A binder for the DUF4177 domain-containing protein from Bacillota faces a mixed chemical problem. The site combines nonpolar side chains from helices and strands with exposed backbone groups and scattered charges. Covering the nonpolar surface can release water, but any polar group buried along with it needs a new partner.

Target sequence: MIWQYKVFSVEHFLNSDKDLTMEEKLNKYGADGWELVGVLEKPSTGLGNPPEALDRESIVFKKAIKS

Starting minibinder, 94 residues: NNNGGGGADDAREREDTRESVEAFARDVVSVDARIRAHPGDLRSGRLLVRLLRAAARRVRRQIRRLPVSAAVERLAARAAARLRRLRRIQARLS

The two are predicted to dock like this:
């Protein structure tokens, strides 16, 4: 089993297809074979809390490729 | 009439924020229904809650940027009510 991954910002996900609900957006990916894997947050790496921008969170999908 | 650039930008930002609050409100209700329909699917439920938490942070940031007004306070109250519902959903999944 070989996995293909699609990773992009949560901000882009929320701003795409604004007339669709979150579930409808996810189902569009699901219809194309993409499974939601998770949401990645960047850990704090400095001497303070990281910024609050949504572009630091990523949504991750995977799709099985038959071989 | 709003001839200042700041006034037109504020109105557009407020409308964008209203749209985000309405989207967040709809998504909390939709996800709640989805989770209730699939109570044994805790992994998917937790992933959906993580996305809703991100949406909530976005809405809070958008509201924080706006000048205080009665309309903005109504948006904040709507978002807060849905955030309380989101916290209850999360508690059920823990």
């Amino acid at each position: 089993m070989i996995w293909q991954y699609k990773v992009f910002s949560v901000e882009h996900f929320l701003n795409s297809d604004k007339d669709l609900t979150m579930e409808e957006k996810l189902n569009k990916y699901g219809a194309d074979g993409w499974e939601l894997v998770g949401v990645l947050e960047k850990p704090s790496t400095g001497l303070g809390n990281p910024p609050e921008a949504l572009d630091r969170e990523s949504i991750v999908f995977k799709k099985a490729i038959k071989s | 009439n709003n001839n200042g650039g700041g006034g037109a930008d504020d109105a557009r930002e407020r409308e964008d924020t209203r749209e985000s609050v309405e989207a967040f409100a709809r998504d909390v209700v939709s996800v709640d229904a989805r989770i209730r329909a699939h109570p044994g699917d805790l992994r998917s439920g937790r992933l959906l809650v993580r996305l809703l938490r991100a949406a909530a942070r976005r809405v809070r940031r958008q509201i924080r940027r706006l000048p205080v007004s009665a309309a903005v306070e109504r948006l904040a109250a709507r978002a807060a009510a849905r955030l309380r519902r989101l916290r209850r959903i999360q508690a059920r999944l823990s």

The structures and binding effects described here are a prediction model's best guesses, and none has been measured.

The binder initially meets the site with two helices. From helix 1, D27 contacts target T21 and M22. From helix 2, L47, L51, L52 and A55 lie against the target's nonpolar surface, while R50, R57 and R58 make polar contacts. Each variant is built on the best design so far, called the working design, and compared with it.

Problem. Binder R12 and S20, both in helix 1, have no persistent contact with the target. Imagine a variant that differs only by R12A and S20N. How would its predicted affinity compare?

Solution. It is predicted to be higher, and this variant becomes the working design. A12 makes no lasting contact, but N20 hydrogen-bonds to K18 in a target loop. Binder D16 also gains a salt bridge to K18, while binder L51 loses contact with target L26. Better engagement of the lysine may help, though the two mutations cannot be credited separately.

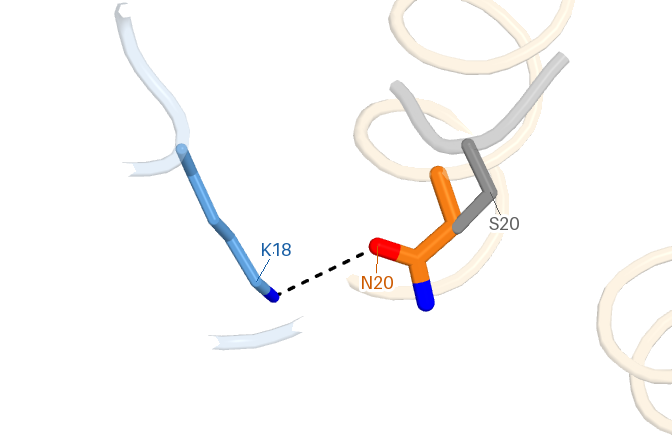
S20N is shown with target K18, with the old side chain in gray, the new one in orange and the target in blue. Each close-up shows one of several predicted models, with close polar atoms joined by dashes; a bond that most other predictions lack is treated as absent in the text.

Problem. Binder R26, in helix 1, hydrogen-bonds to the backbone of target K18 and L20 and rests against T21. Binder L51, in helix 2, sits among target V10, M22, V39 and I59. Are R26Q and L51V together predicted to be deleterious to binding?

Solution. Yes, the pair is deleterious in the model and is dropped. Q26 has no stable contact, and V51 reaches only M22 and V39. The binder also loses its N20 hydrogen bond and the contact of D27 with target T21, despite gains at A54 and R57. The shorter side chains plausibly loosen the hold on the loop and underfill the nonpolar pocket, but either could be responsible.

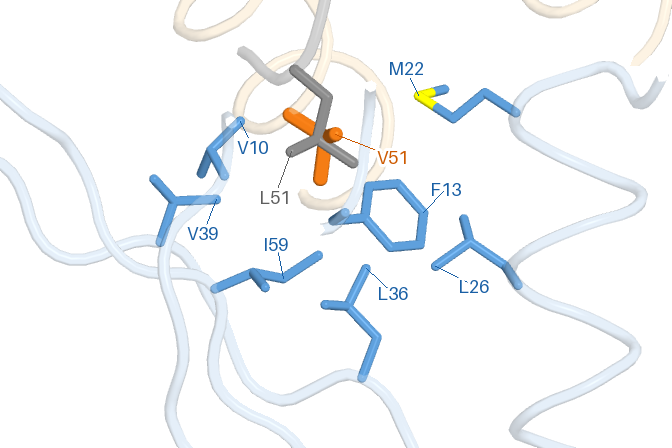
L51V is shown with target V10, F13, M22, L26, L36, V39 and I59.

Problem. In binder helix 2, A54 only grazes target V10, L14, L54 and E57. R58 lies against target L14 and L54 and hydrogen-bonds to N15. What happens to predicted affinity when A54N and R58Y are introduced?

Solution. Predicted affinity falls sharply, and neither mutation is kept. The model cannot place this variant with confidence, so its contacts offer no explanation. Asparagine might crowd a mostly nonpolar space, or the rigid tyrosine ring might fit poorly where a flexible chain lay.

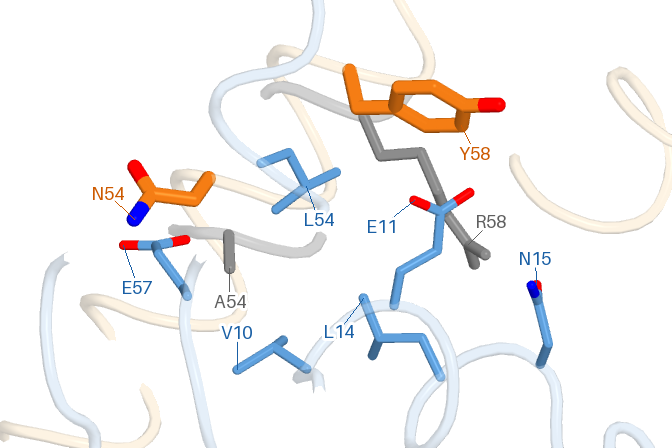
A54N and R58Y are overlaid on the earlier design's pose, with target V10, E11, L14, N15, L54 and E57.

Problem. Binder D16, in helix 1, forms a salt bridge with target K18. How would the predicted affinity of a D16E variant compare with that of the working design?

Solution. It comes out roughly unchanged, so D16 stays. E16 makes the same salt bridge, probably because the flexible lysine can accommodate an acid that is one methylene longer.

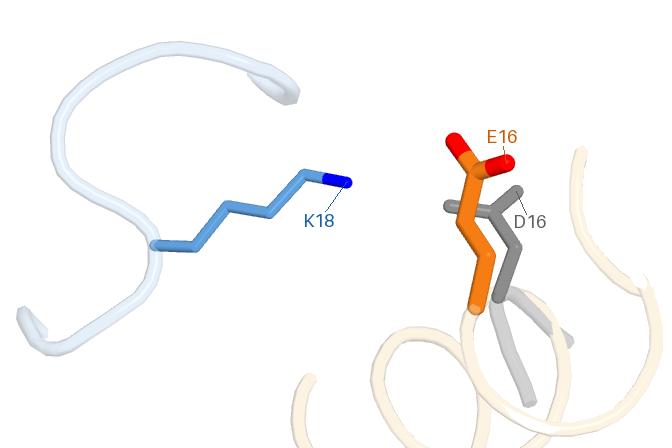
D16E is shown with target K18.

Problem. Binder N20 hydrogen-bonds to target K18. Is N20H expected to harm binding?

Solution. No, it is predicted to be neutral, and N20 is retained. H20 gives up the hydrogen bond and merely brushes target N15. That bond therefore seems to be worth little, perhaps because water can replace it. This also cautions against crediting it with the first variant's gain.

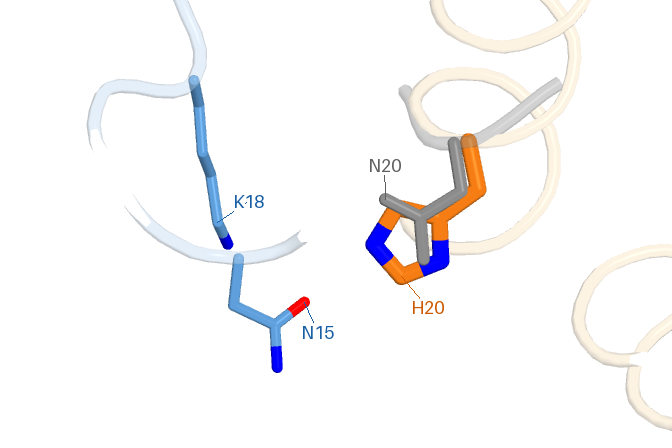
N20H is shown with target N15 and K18.

Problem. Binder D27, in helix 1, lies against target T21 and M22 and hydrogen-bonds to the M22 backbone. What does D27P do to predicted affinity?

Solution. The model predicts a steep fall, and D27 stays. No reliable bound arrangement emerges. Proline has no side-chain group to make the hydrogen bond and tends to disrupt helices, so the damage could come from the lost interaction, a distorted binder, or both.

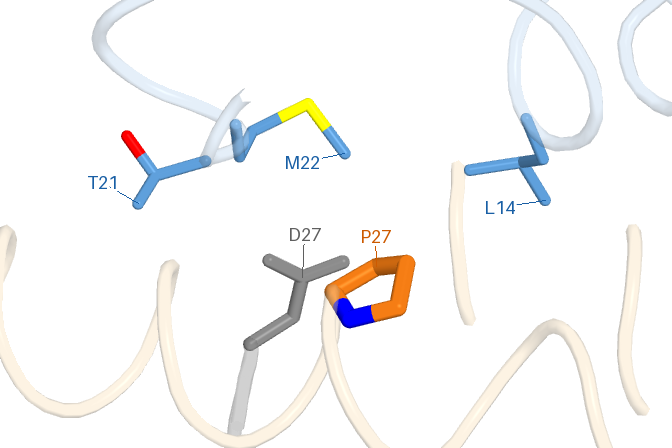
D27P is shown with target L14, T21 and M22.

Problem. Take binder D27 again, with its contacts to target T21 and M22, and imagine D27Q as the only mutation. How would predicted affinity compare?

Solution. It is predicted to be much lower, and the variant is set aside. Yet Q27 still touches both residues and hydrogen-bonds to the backbone of target L20 as well as M22, so the contacts alone do not explain the loss. M22 lies at the start of a target helix, where exposed backbone NH groups favor a negative charge. A short carboxylate may suit that spot far better than a longer, neutral amide.

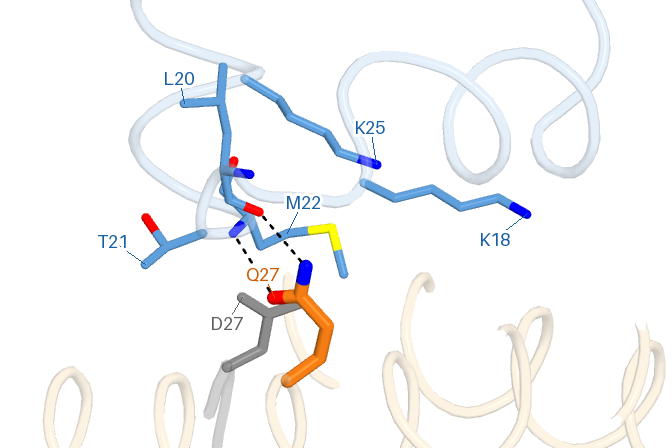
D27Q is shown with target K18, L20, T21, M22 and K25.

Problem. In binder helix 2, G45 has no regular contact with the target, while R58 meets target L14, L54 and N15. Is the combination of G45A and R58Q deleterious in the model?

Solution. No, its predicted effect is neutral, and the working design stands. A45 remains away from the target. Q58 preserves both the packing against the leucines and the hydrogen bond to N15. Unless the mutations offset each other, a flexible chain with a polar tip seems sufficient here, even without a positive charge.

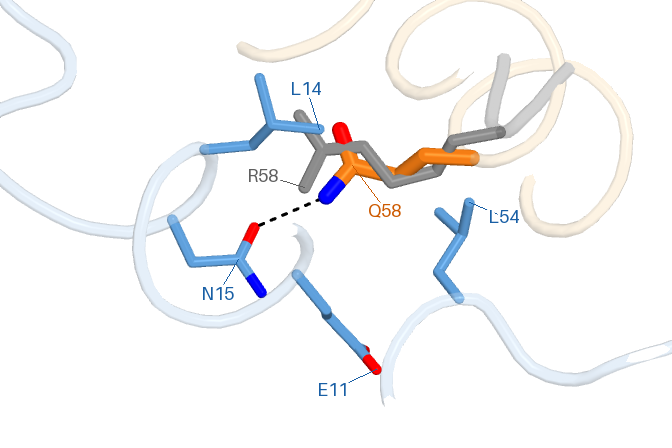
R58Q is shown with target E11, L14, N15 and L54.

Problem. Binder S30, in helix 1, makes only glancing contact with target T21 and E23. What happens to predicted affinity with S30T?

Solution. Predicted affinity holds steady, and S30 remains. T30 sits just as lightly on the same residues, so the added methyl group apparently finds little to cover. Binder R26 loses its hydrogen bond to the target K18 backbone at no evident cost.

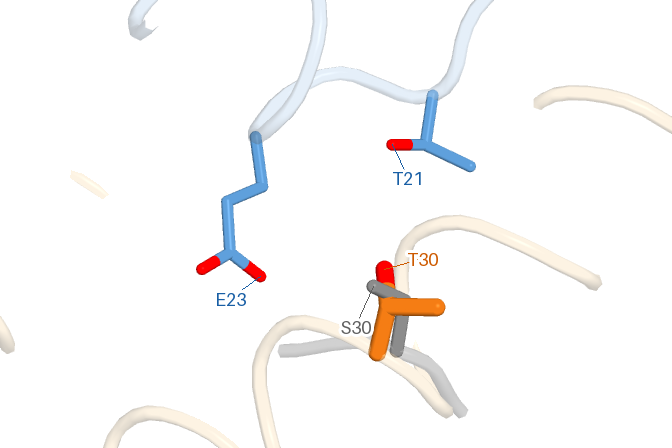
S30T is shown with target T21 and E23.

Problem. Binder L51 occupies the pocket formed by target V10, M22, V39 and I59. How would a variant differing only by L51F compare in predicted affinity?

Solution. Its predicted affinity is far lower, so L51 stays. F51 reaches target F13 and L14 but leaves V39. Binder S30, L47 and A54 gain contacts, while R26, D27 and R34, all on helix 1, lose some. The ring may be too bulky to settle in without shifting the binder. The L51V result is compatible with a pocket sized for leucine, although that variant also carries R26Q.

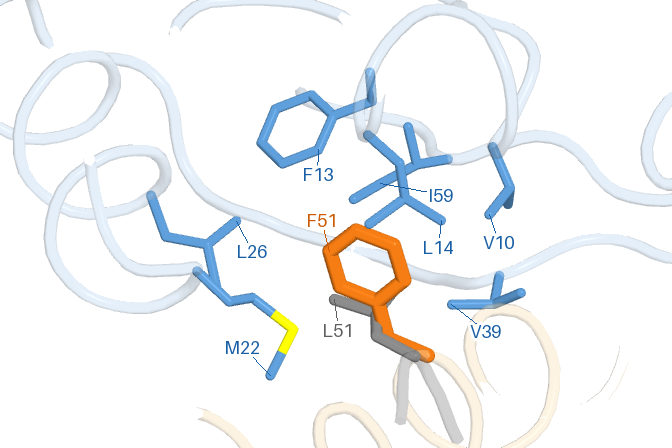
L51F is shown with target V10, F13, L14, M22, L26, V39 and I59.

Problem. Binder R34, in helix 1, lies along target E23 and forms a salt bridge with it. Is R34S predicted to be deleterious?

Solution. No, it is neutral in the model and is not carried forward. S34 hydrogen-bonds to E23, as binder S30 now does, and binder L51 regains target L26. These contacts may compensate, or the salt bridge may contribute little, since pairing charges means partly stripping them of water.

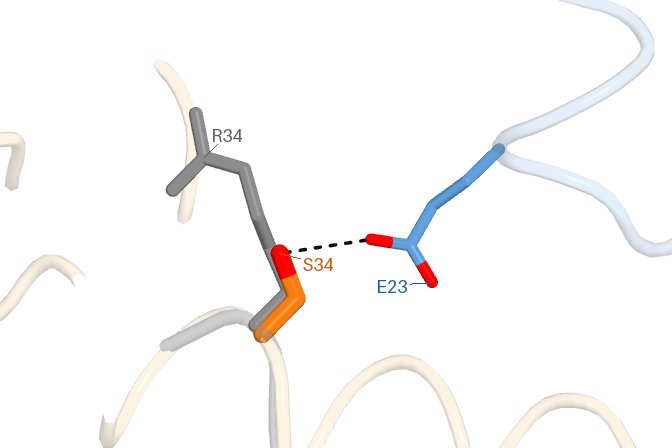
R34S is shown with target E23.

Problem. Binder E19, in helix 1, is only marginally in contact with target K18. How does predicted affinity respond to E19H?

Solution. It is predicted to stay about level, and E19 is kept. H19 rests against K18, while binder N20 and R26 lose their hydrogen bonds to that residue. The loop seems to accept several arrangements of similar value.

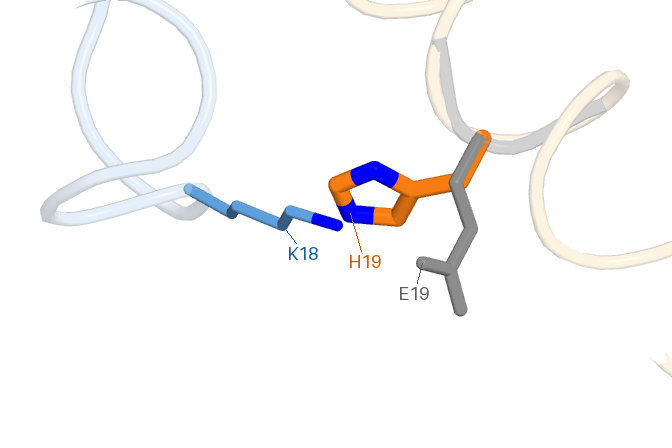
E19H is shown with target K18.

Problem. Return to binder R34, which packs against target E23 and pairs with its charge. Imagine a variant with only R34L. How would its predicted affinity compare?

Solution. The model gives it higher affinity, and it becomes the working design. L34 packs against E23 without a salt bridge. Binder L47 gains target V37 and L51 gains target L26, while the N20 and R26 hydrogen bonds to K18 and the D27 contact with T21 disappear. Since serine brings no gain, removing arginine is probably not enough. Leucine may cover the nonpolar stem of the glutamate and help the binder settle against the strands.

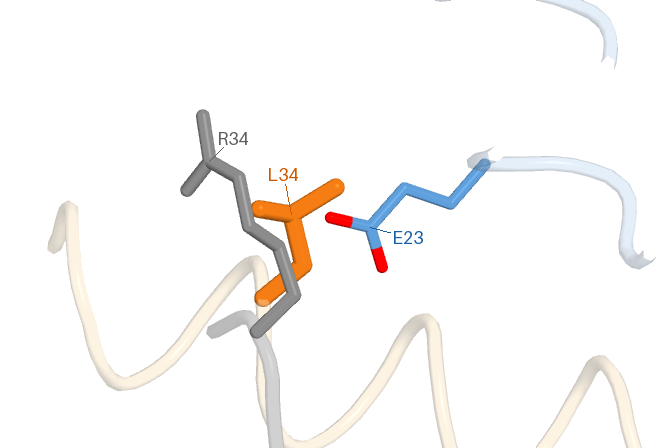
R34L is shown with target E23.

Problem. Binder R53, in helix 2, forms a salt bridge with target E41. Is the charge reversal R53D expected to be deleterious to binding?

Solution. No, the prediction is neutral, and R53 stays. D53 makes no sustained contact with the target, and a few contacts elsewhere are exchanged. The shorter acid may be too far from E41 to repel it much, and binder R57 remains available to pair with that glutamate.

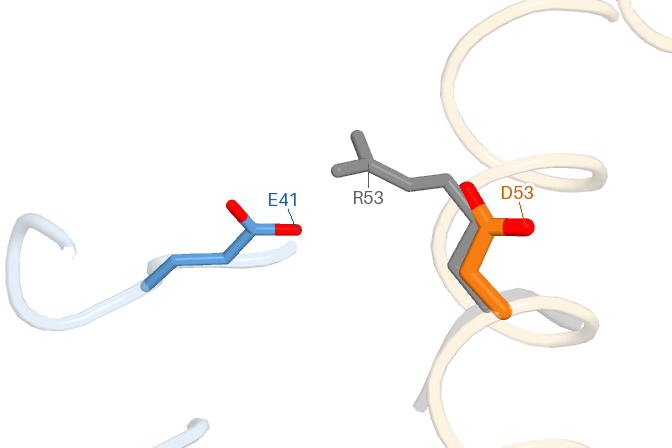
R53D is shown with target E41.

Problem. In the working design, binder D27 touches target M22 and hydrogen-bonds to its backbone. What happens to predicted affinity when D27M is introduced?

Solution. It drops steeply in the model, and the mutation is discarded. The variant has no dependable binding pose. Methionine offers nonpolar surface but is a poor hydrogen-bond acceptor. With the proline and glutamine results, this suggests that the site needs aspartate's charge and short reach.

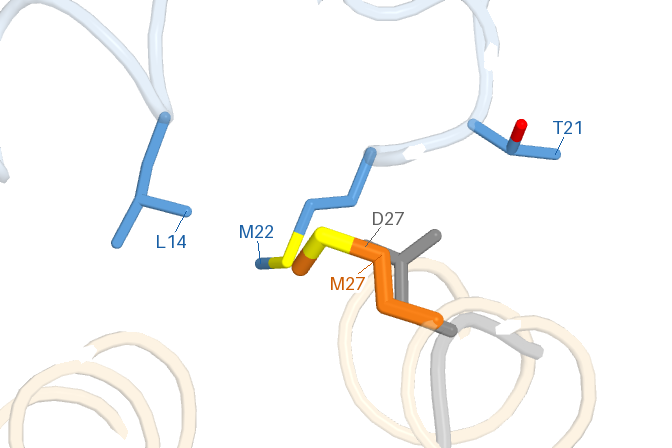
D27M is overlaid on the earlier design's pose, with target L14, T21 and M22.

Problem. Binder R57, in helix 2, forms salt bridges with target E41 and E57. How would an R57K variant compare in predicted affinity?

Solution. Its predicted affinity is comparable, so R57 remains. K57 keeps the bridge to target E57, loses the one to E41 and hydrogen-bonds to the backbone of target A53. Either long, positive side chain appears to suit this acidic edge.

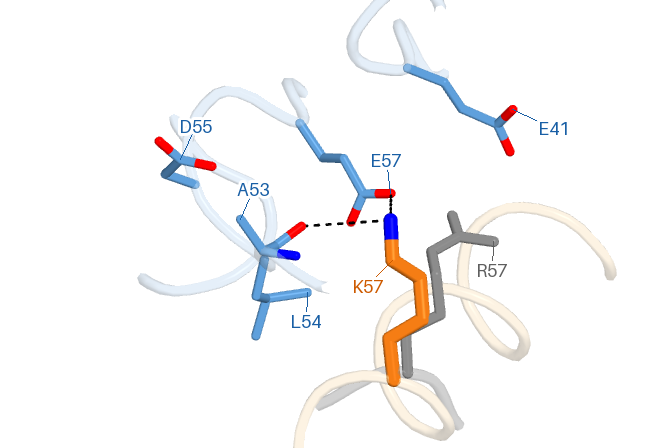
R57K is shown with target E41, A53, L54, D55 and E57.

The best design overall carries R12A, S20N and R34L. It is predicted to bind better than the starting design, with a confidently modelled interface.

Final sequence: NNNGGGGADDAAEREDTRENVEAFARDVVSVDALIRAHPGDLRSGRLLVRLLRAAARRVRRQIRRLPVSAAVERLAARAAARLRRLRRIQARLS

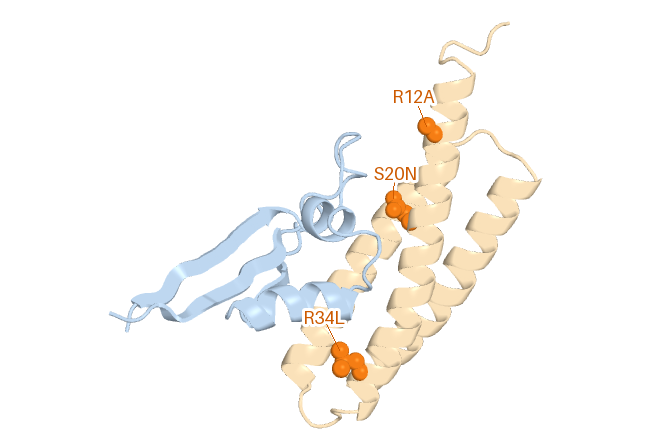
The final complex is shown with the target in pale blue, the binder in pale orange and the side chains that differ from the start as orange spheres.

For this target, the predictions favor aspartate at binder position 27, facing the backbone of target M22, and leucine at position 51, among target V10, M22, L26, V39 and I59. Around these, binder L47, L52, A54 and A55 supply nonpolar contact, and R43 and R50 hydrogen-bond to the strand backbone at target V37 and V39, though none of them is tested alone. At binder position 34, leucine is favored over arginine or serine, even beside the acidic target E23.

The polar rim looks more forgiving. The model accepts either acid at binder position 16, arginine or lysine at 57, and glutamine at 58 alongside G45A, and it is largely indifferent to H19, H20, T30 and D53. It argues against proline, glutamine or methionine at 27, phenylalanine at 51, and the pairs R26Q with L51V and A54N with R58Y. Overall, the predictions favor a well-placed carboxylate and closely fitted nonpolar side chains over additional salt bridges at the edge.